# A nanobody on the sheet of an SRPBCC domain

The starting design was a 113-residue nanobody that lay across the β-strands of its target, an SRPBCC domain-containing protein from Gammaproteobacteria. All structures and binding effects described here were computed, and none was measured.

Target sequence: MRRELFADVTIAARPDEVWHVLVDLSSWPRWNPVVREVDGQLETGHMLSLTVEEGGRSRRLQAECMRVLPAQELSWLRRWHVPGLLDSEERLVLEEVEEGATRLLVRQRLSGILLPFLWRRLRPRLGRAGWQVAKAVKAAAEQ

Starting nanobody: DVQLQASGGGSVQAGGSLRLSCVASQNLSGDVILGWYRQVPGSQRERVALISESGPYYAGSVEGRFTISRDNAKNSIYLQMNNLKPEDSAVYYCRALWRGVYWGQGTQVTVSS

The predicted pose of the binder on its target:
């Protein structure tokens, strides 16, 4: 079973300027209300340790960095405890829609044996989180 | 590299239907997101519908009226637009997000009251 969620915003900044915000991992606690910390290197195949805040609780998650395409795409795959139980892929895609303006598409793709039992609870939470991240990146990139 | 050709636009009265087609110049295998966007003069492009291997996603304003579909054998995606409203009038663009971002040429849809 697979499910996807999408959020998108248009940012008054060039793709390379938005990219700079995304790859500056030390800055994430200042602007990202969902992913509070990211430890590791943004290189394909490297493991990242993410601190995610949900409902007043912090959770530490492991993710594998998948794609790092400068000014185009950043993605990682998160496994919830054991691979195949519940996995999520986050994909942040940048595209220039006119000079000086970038569309950011945030895709969340979920799969795993537990997903049919959790989807009704996860959908609204992850949907809000995706929109929060998109808006936060927009605000940070437009400063 | 990848060329997208959109077609099927035109003029219809409110309540009518149109089917947009978009043909890619090559097979887009693997993790790909295909879709339709639209733009009204003076505004930025807005997402209408997306399709991936996990299925379709629709903007709230078109859900239940529009259907996106994909025919991999023909390297094509389609947008069936039913119960059209004047606010659906726009230039419609197809897009492929694959190894890069590829846009088709726009096709005009005009819905009169």
């Amino acid at each position: 079973m697979r499910r996807e969620l999408f959020a998108d915003v248009t940012i008054a900044a060039r793709p390379d300027e938005v990219w700079h915000v995304l790859v500056d991992l030390s800055s994430w606690p200042r602007w990202n209300p969902v992913v509070r910390e990211v430890d590791g290197q943004l290189e394909t195949g490297h493991m990242l340790s993410l601190t995610v805040e949900e409902g007043g609780r912090s959770r530490r998650l492991q993710a594998e960095c998948m794609r790092v395409l400068p000014a185009q795409e950043l993605s990682w795959l998160r496994r919830w405890h054991v691979p195949g139980l519940l996995d999520s892929e986050e994909r942040l895609v940048l595209e220039e829609v006119e000079e000086g303006a970038t569309r950011l598409l945030v895709r969340q793709r979920l799969s795993g044996i537990l997903l049919p039992f959790l989807w009704r609870r996860l959908r609204p939470r992850l949907g809000r989180a995706g929109w929060q991240v998109a808006k936060a990146v927009k605000a940070a990139a437009e400063q | 590299d990848v060329q997208l050709q959109a077609s099927g636009g035109g003029s219809v009265q409110a309540g009518g239907s149109l089917r947009l087609s978009c043909v890619a110049s090559q097979n887009l295998s693997g993790d790909v997101i295909l879709g339709w966007y639209r733009q009204v003069p003076g505004s930025q492009r807005e997402r209408v519908a997306l399709i991936s291997e996990s299925g379709p996603y629709y903007a709230g304003s078109v859900e239940g009226r529009f259907t996106i579909s994909r025919d991999n054998a023909k390297n094509s995606i389609y947008l069936q637009m039913n119960n059209l409203k004047p606010e659906d009038s726009a230039v419609y663009y197809c897009r492929a997000l694959w190894r890069g971002v590829y846009w088709g040429q726009g096709t005009q849809v005009t819905v009169s009251s």

Numbering runs sequentially along each chain and follows no antibody scheme.

In the binder's CDR1, D31 formed salt bridges with target R91, R107 and R109, while I33 rested against R107. In CDR2, L50 and Y57 leaned on target F6, and S52 and S54 met target E4. In CDR3, R95 paired with target E95, with L97 and V101 packed nearby. Framework residues Y37, Q44, R45 and R47 also reached the target.

## The CDR2 edge and the CDR3 contacts

Step 1 was S54H+Y57D, and predicted binding moved neither up nor down appreciably. Binder H54 kept the serine's contact with target E4 and also reached R2 and R109, while D57 still lay against target F6. Elsewhere, binder W103 gained a hydrogen bond to target E95, but binder E53 lost its salt bridges to R2 and R109. Gains and losses may have cancelled, and the starting design remained the current lead.

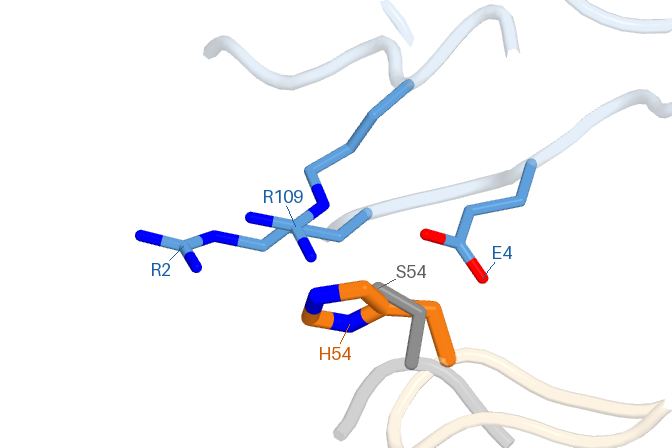
S54H is shown with the old side chain in gray, the new one in orange, and target R2, E4 and R109 in blue. These views use one predicted model apiece and draw its polar contacts as dashes; the text counts only contacts that most of the models share.

When G55S+L97I went into the binder in step 2, predicted affinity fell. Binder G55 had no lasting contact, whereas L97 had rested on target R91 and V93. The variant could not be placed reliably. Losing glycine's flexibility or moving the branch point of residue 97 could each have been responsible.

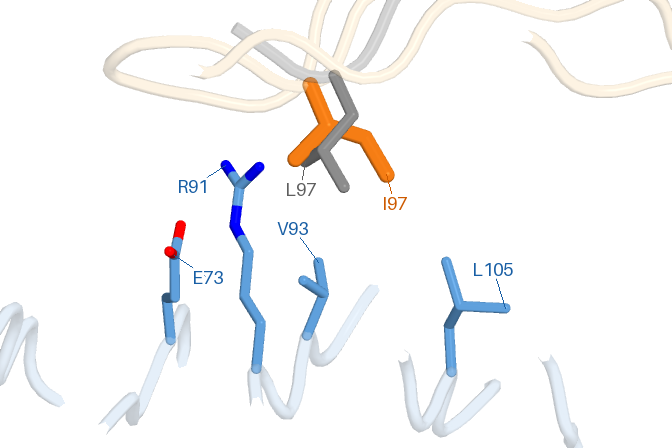
L97I is shown with target R91, V93 and L105.

The step 3 mutant, L50R+W98F, had greatly diminished binding in the model. Binder L50 had covered target F6, while W98 only grazed target R91. No dependable pose emerged. A charge against the F6 ring was a plausible cause, though the two changes were not separated.

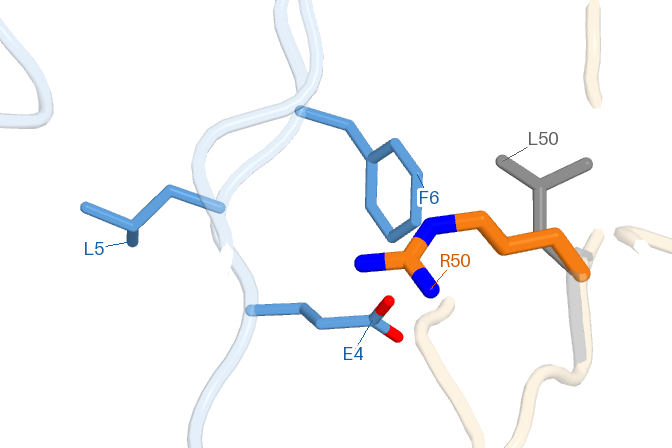
L50R is overlaid on the earlier pose beside target E4, L5 and F6.

Upon R95P+V101I in step 4, the complex was predicted to form less readily. Both original binder residues had contacted target E95, and the new arrangement was uncertain. Proline could not replace the arginine's salt bridge and may have distorted the base of CDR3, but the isoleucine's share was unknown.

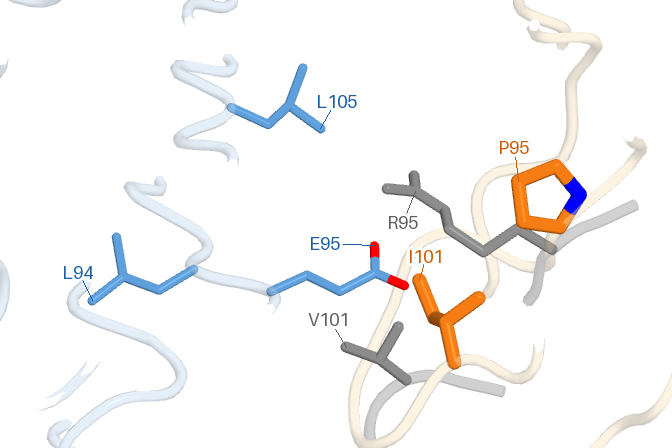
R95P and V101I are shown with target L94, E95 and L105.

## CDR1 and the arginine cluster

Step 5, D31S+R95N, sent modelled binding sharply downward. Binder D31 had engaged the target's arginine cluster, and binder R95 had paired with target E95. The variant had no trustworthy pose, but short neutral side chains presumably could not supply either charge attraction.

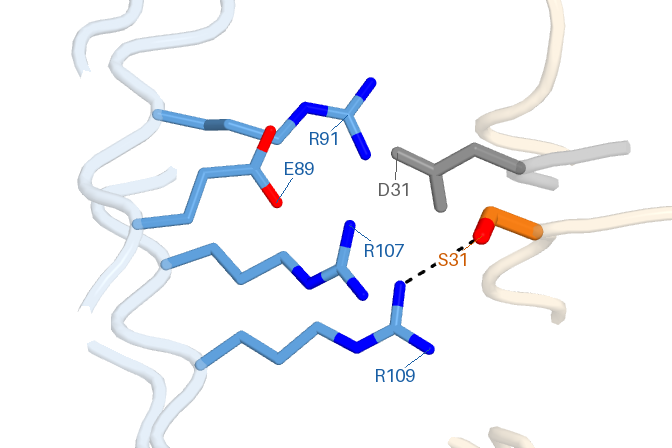
D31S is shown with target E89, R91, R107 and R109.

With I33K+G55N in step 6, predicted affinity dropped steeply. The binder's position was left unresolved. Lysine would have put a positive charge where binder I33 had touched target R107, suggesting repulsion, although the asparagine may also have mattered.

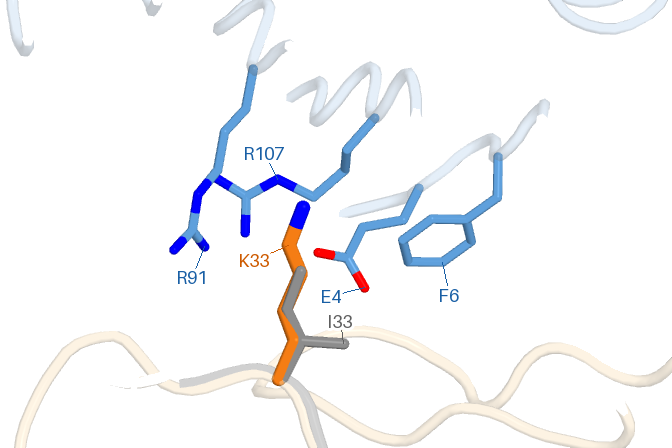
I33K is overlaid on the earlier pose among target E4, F6, R91 and R107.

## Along the target's first strand

The step 7 mutant, G55D, showed enhanced binding in the model. Where glycine had offered no stable contact, binder D55 lay against target R3, formed a salt bridge with it and hydrogen-bonded to the backbone of target E4. Binder E53 and S54 also gained backbone hydrogen bonds with E4, while Q44 lost its packing against target T10. The aspartate seemed to fasten CDR2 to the strand, and this design became the current lead.

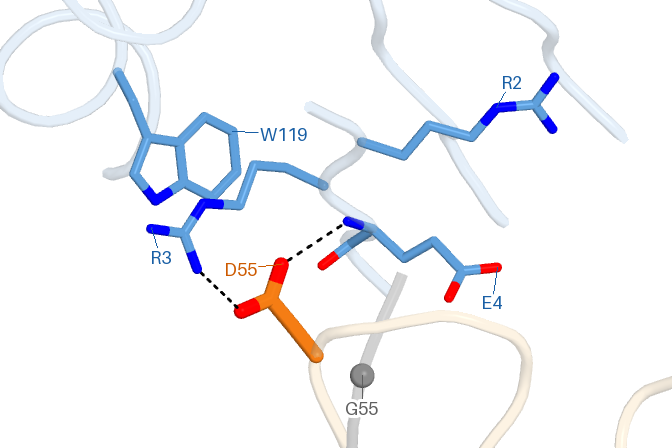
G55D is shown near target R2, R3, E4 and W119, with the old binder laid onto the new pose.

Upon I33V+Y57L in step 8, the complex was expected to form less readily. Binder residue 33 touched target F6 both before and after. L57 kept its own F6 contact and exchanged the tyrosine's hydrogen bond to target D8 for contact with target W131. Binder S54 lost a hydrogen bond to target E4 and D55 its packing on R3, while W103 gained a hydrogen bond to target E95. These mixed shifts singled out neither change.

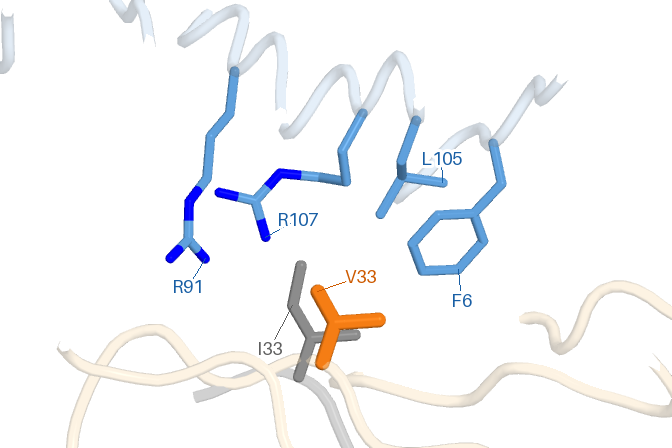
I33V is shown with target F6, R91, L105 and R107.

Step 9, Y57L+R99V, moved predicted binding strongly upward. Binder L57 again traded the D8 hydrogen bond for a place against target F6 and W131, an aromatic patch suited to leucine. Residue 99 made no persistent contact in either form. Binder I33 gained packing on target L105 and Y37 on target R103, while R47 and D55 lost packing on target D8 and R3, respectively.

The contrast with step 8 suggested that I33V had been costly, that R99V helped indirectly, or both. Y57L and R99V joined G55D in the current lead.

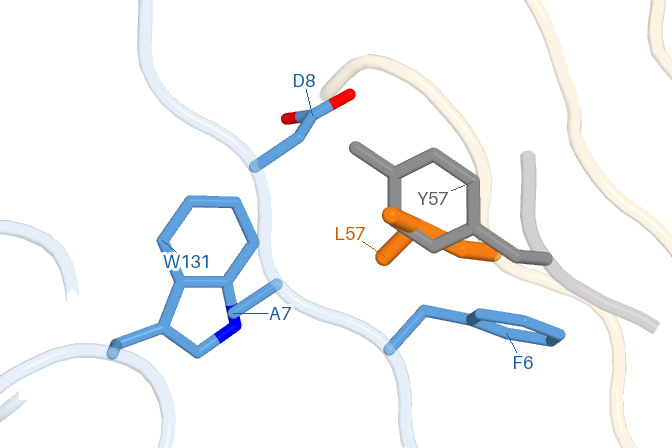
Y57L is shown with target F6, A7, D8 and W131.

When L57R was introduced in step 10, computed affinity fell greatly. No reliable placement was found, but the charged arginine probably suited the space between target F6 and W131 less well than leucine had.

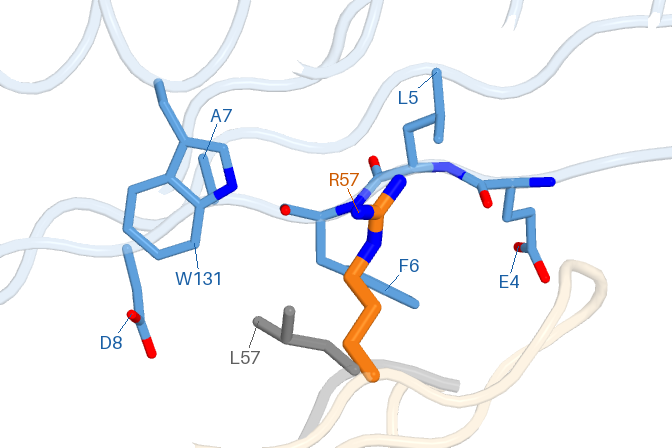
L57R is overlaid on the earlier pose near target F6, A7, D8 and W131.

## The charged contacts of CDR1 and CDR2

The step 11 mutant, D31A, had severely diminished predicted binding. Alanine could make none of the salt bridges to target R91, R107 and R109. Although its pose was uncertain, this single change pointed to the binder's carboxylate as an anchor.

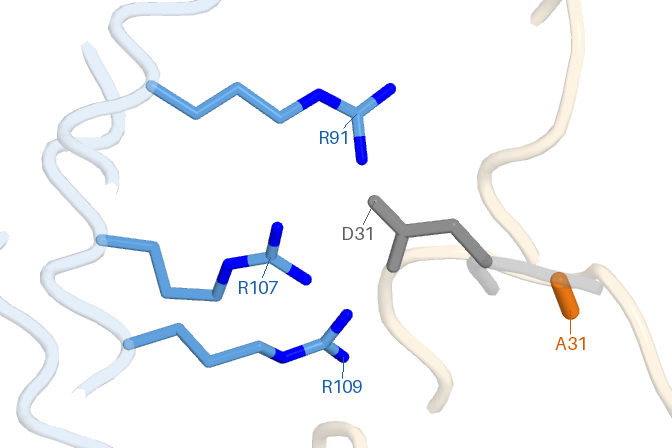
D31A is overlaid on the earlier pose beside target R91, R107 and R109.

Upon S52R+D55Y in step 12, the modelled complex formed far less readily. Binder S52 had hydrogen-bonded to target E4 and R109, and D55 had held target R3 and the E4 backbone. The bulky replacements may have disrupted this close polar fit, but there was no clear pose to confirm it.

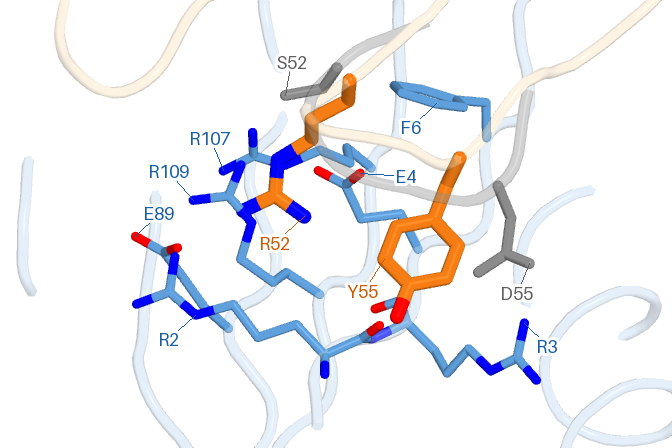
S52R and D55Y are overlaid on the earlier pose near target R2, R3, E4 and R109.

Step 13, D55Y alone, moved predicted binding far downward. The binder again lacked a settled position, plausibly because tyrosine could not form the salt bridge to target R3. This change was enough for a large loss, so the effect of S52R remained unknown.

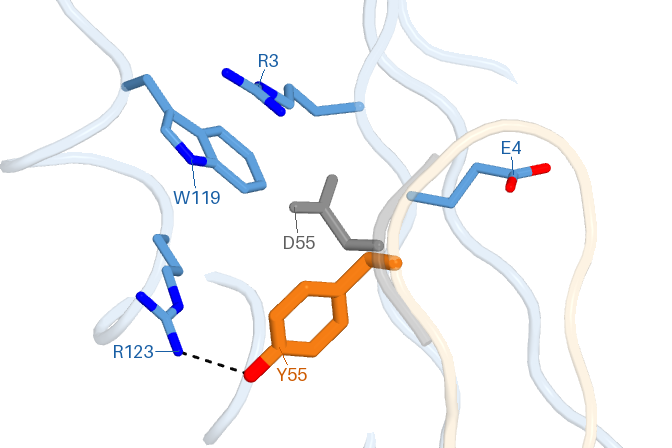
D55Y is shown with target R3, E4, W119 and R123.

With D55E in step 14, expected affinity fell sharply. Binder E55 paired with target R123 in place of R3 and lacked the hydrogen bond to the E4 backbone. Binder S52 lost its bond to target R109, and D31 came close to the like-charged target E4. Charge alone was apparently insufficient, and the extra methylene may have shifted the loop.

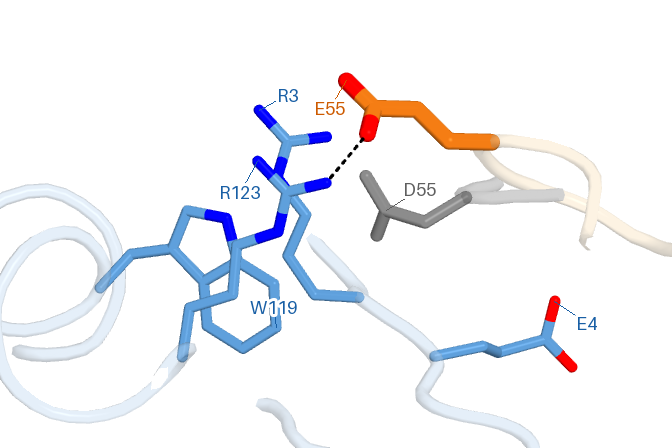
D55E is shown with target R3, E4, W119 and R123.

The step 15 mutant, D31K, showed greatly weakened binding in the model. It could not be positioned with confidence. Lysine probably turned attraction to target R91, R107 and R109 into repulsion, which nearby target E89 did not offset.

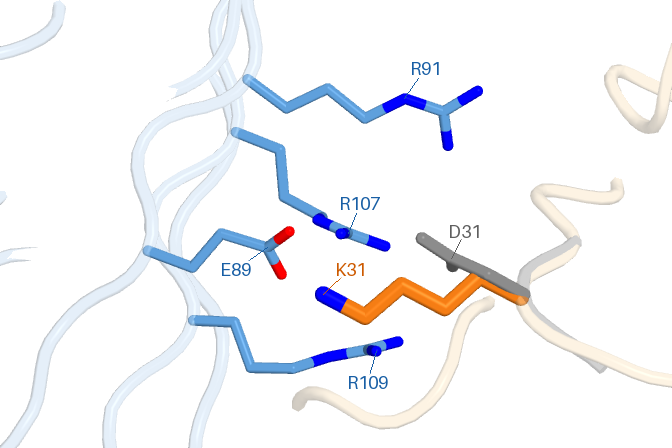
D31K is overlaid on the earlier pose among target E89, R91, R107 and R109.

## The base of CDR2

Upon L50I+I51W in step 16, the complex was predicted to form more readily. Binder I50 kept the contact with target F6. Residue 51, which had only brushed F6, now brushed E4 as well. Binder S52 exchanged its hydrogen bonds to target E4 and R109 for one to the E4 backbone and settled against F6. Binder S54 gained contact with target R3, and E53 lost its salt bridge to target R2. The benefit may therefore have come from reseating CDR2, and both changes were kept.

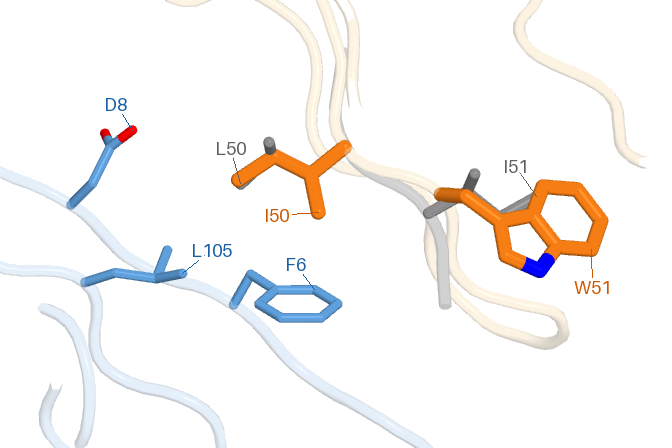
L50I and I51W are shown with target F6, D8 and L105.

## The interface as a whole

The best design carried L50I+I51W+G55D+Y57L+R99V. It had a confidently modelled interface and was predicted to bind far better than the start.

Final nanobody: DVQLQASGGGSVQAGGSLRLSCVASQNLSGDVILGWYRQVPGSQRERVAIWSESDPLYAGSVEGRFTISRDNAKNSIYLQMNNLKPEDSAVYYCRALWVGVYWGQGTQVTVSS

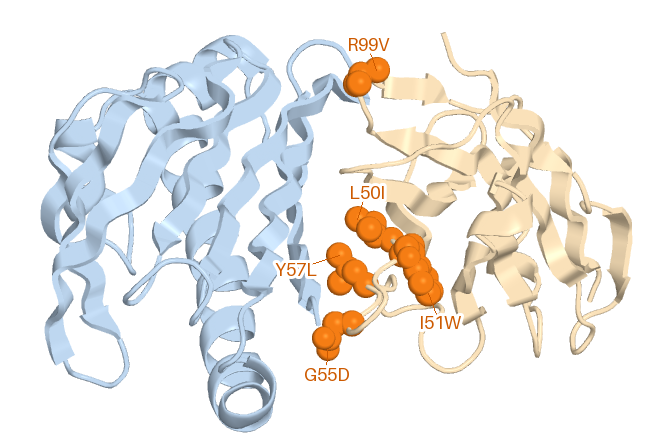
The final complex is shown with the target in pale blue, the binder in pale orange and the side chains that differ from the start as orange spheres.

In this complex, binder D31 also reached target R67, and D55 lay against target L5 and paired with R123. Since E55 had paired with R123 too, that switch of partner alone could not explain step 14.

The predictions favored aspartate at binder position 31, facing the target's arginine cluster, and at position 55, where even glutamate fared poorly. Around target F6, they favored hydrophobic side chains at binder positions 33, 50 and 57, with L57 reaching target W131. Binder W51 and V99 belonged to beneficial pairs, but their individual value was untested. The favored design also kept a small polar S52, L97 against target V93, and salt bridges from binder R47 and R95 to target D8 and E95. The predictions argued against removing or reversing the charge at 31, enlarging the aspartate at 55, or placing positive charges around F6, and more tentatively against giving up R95.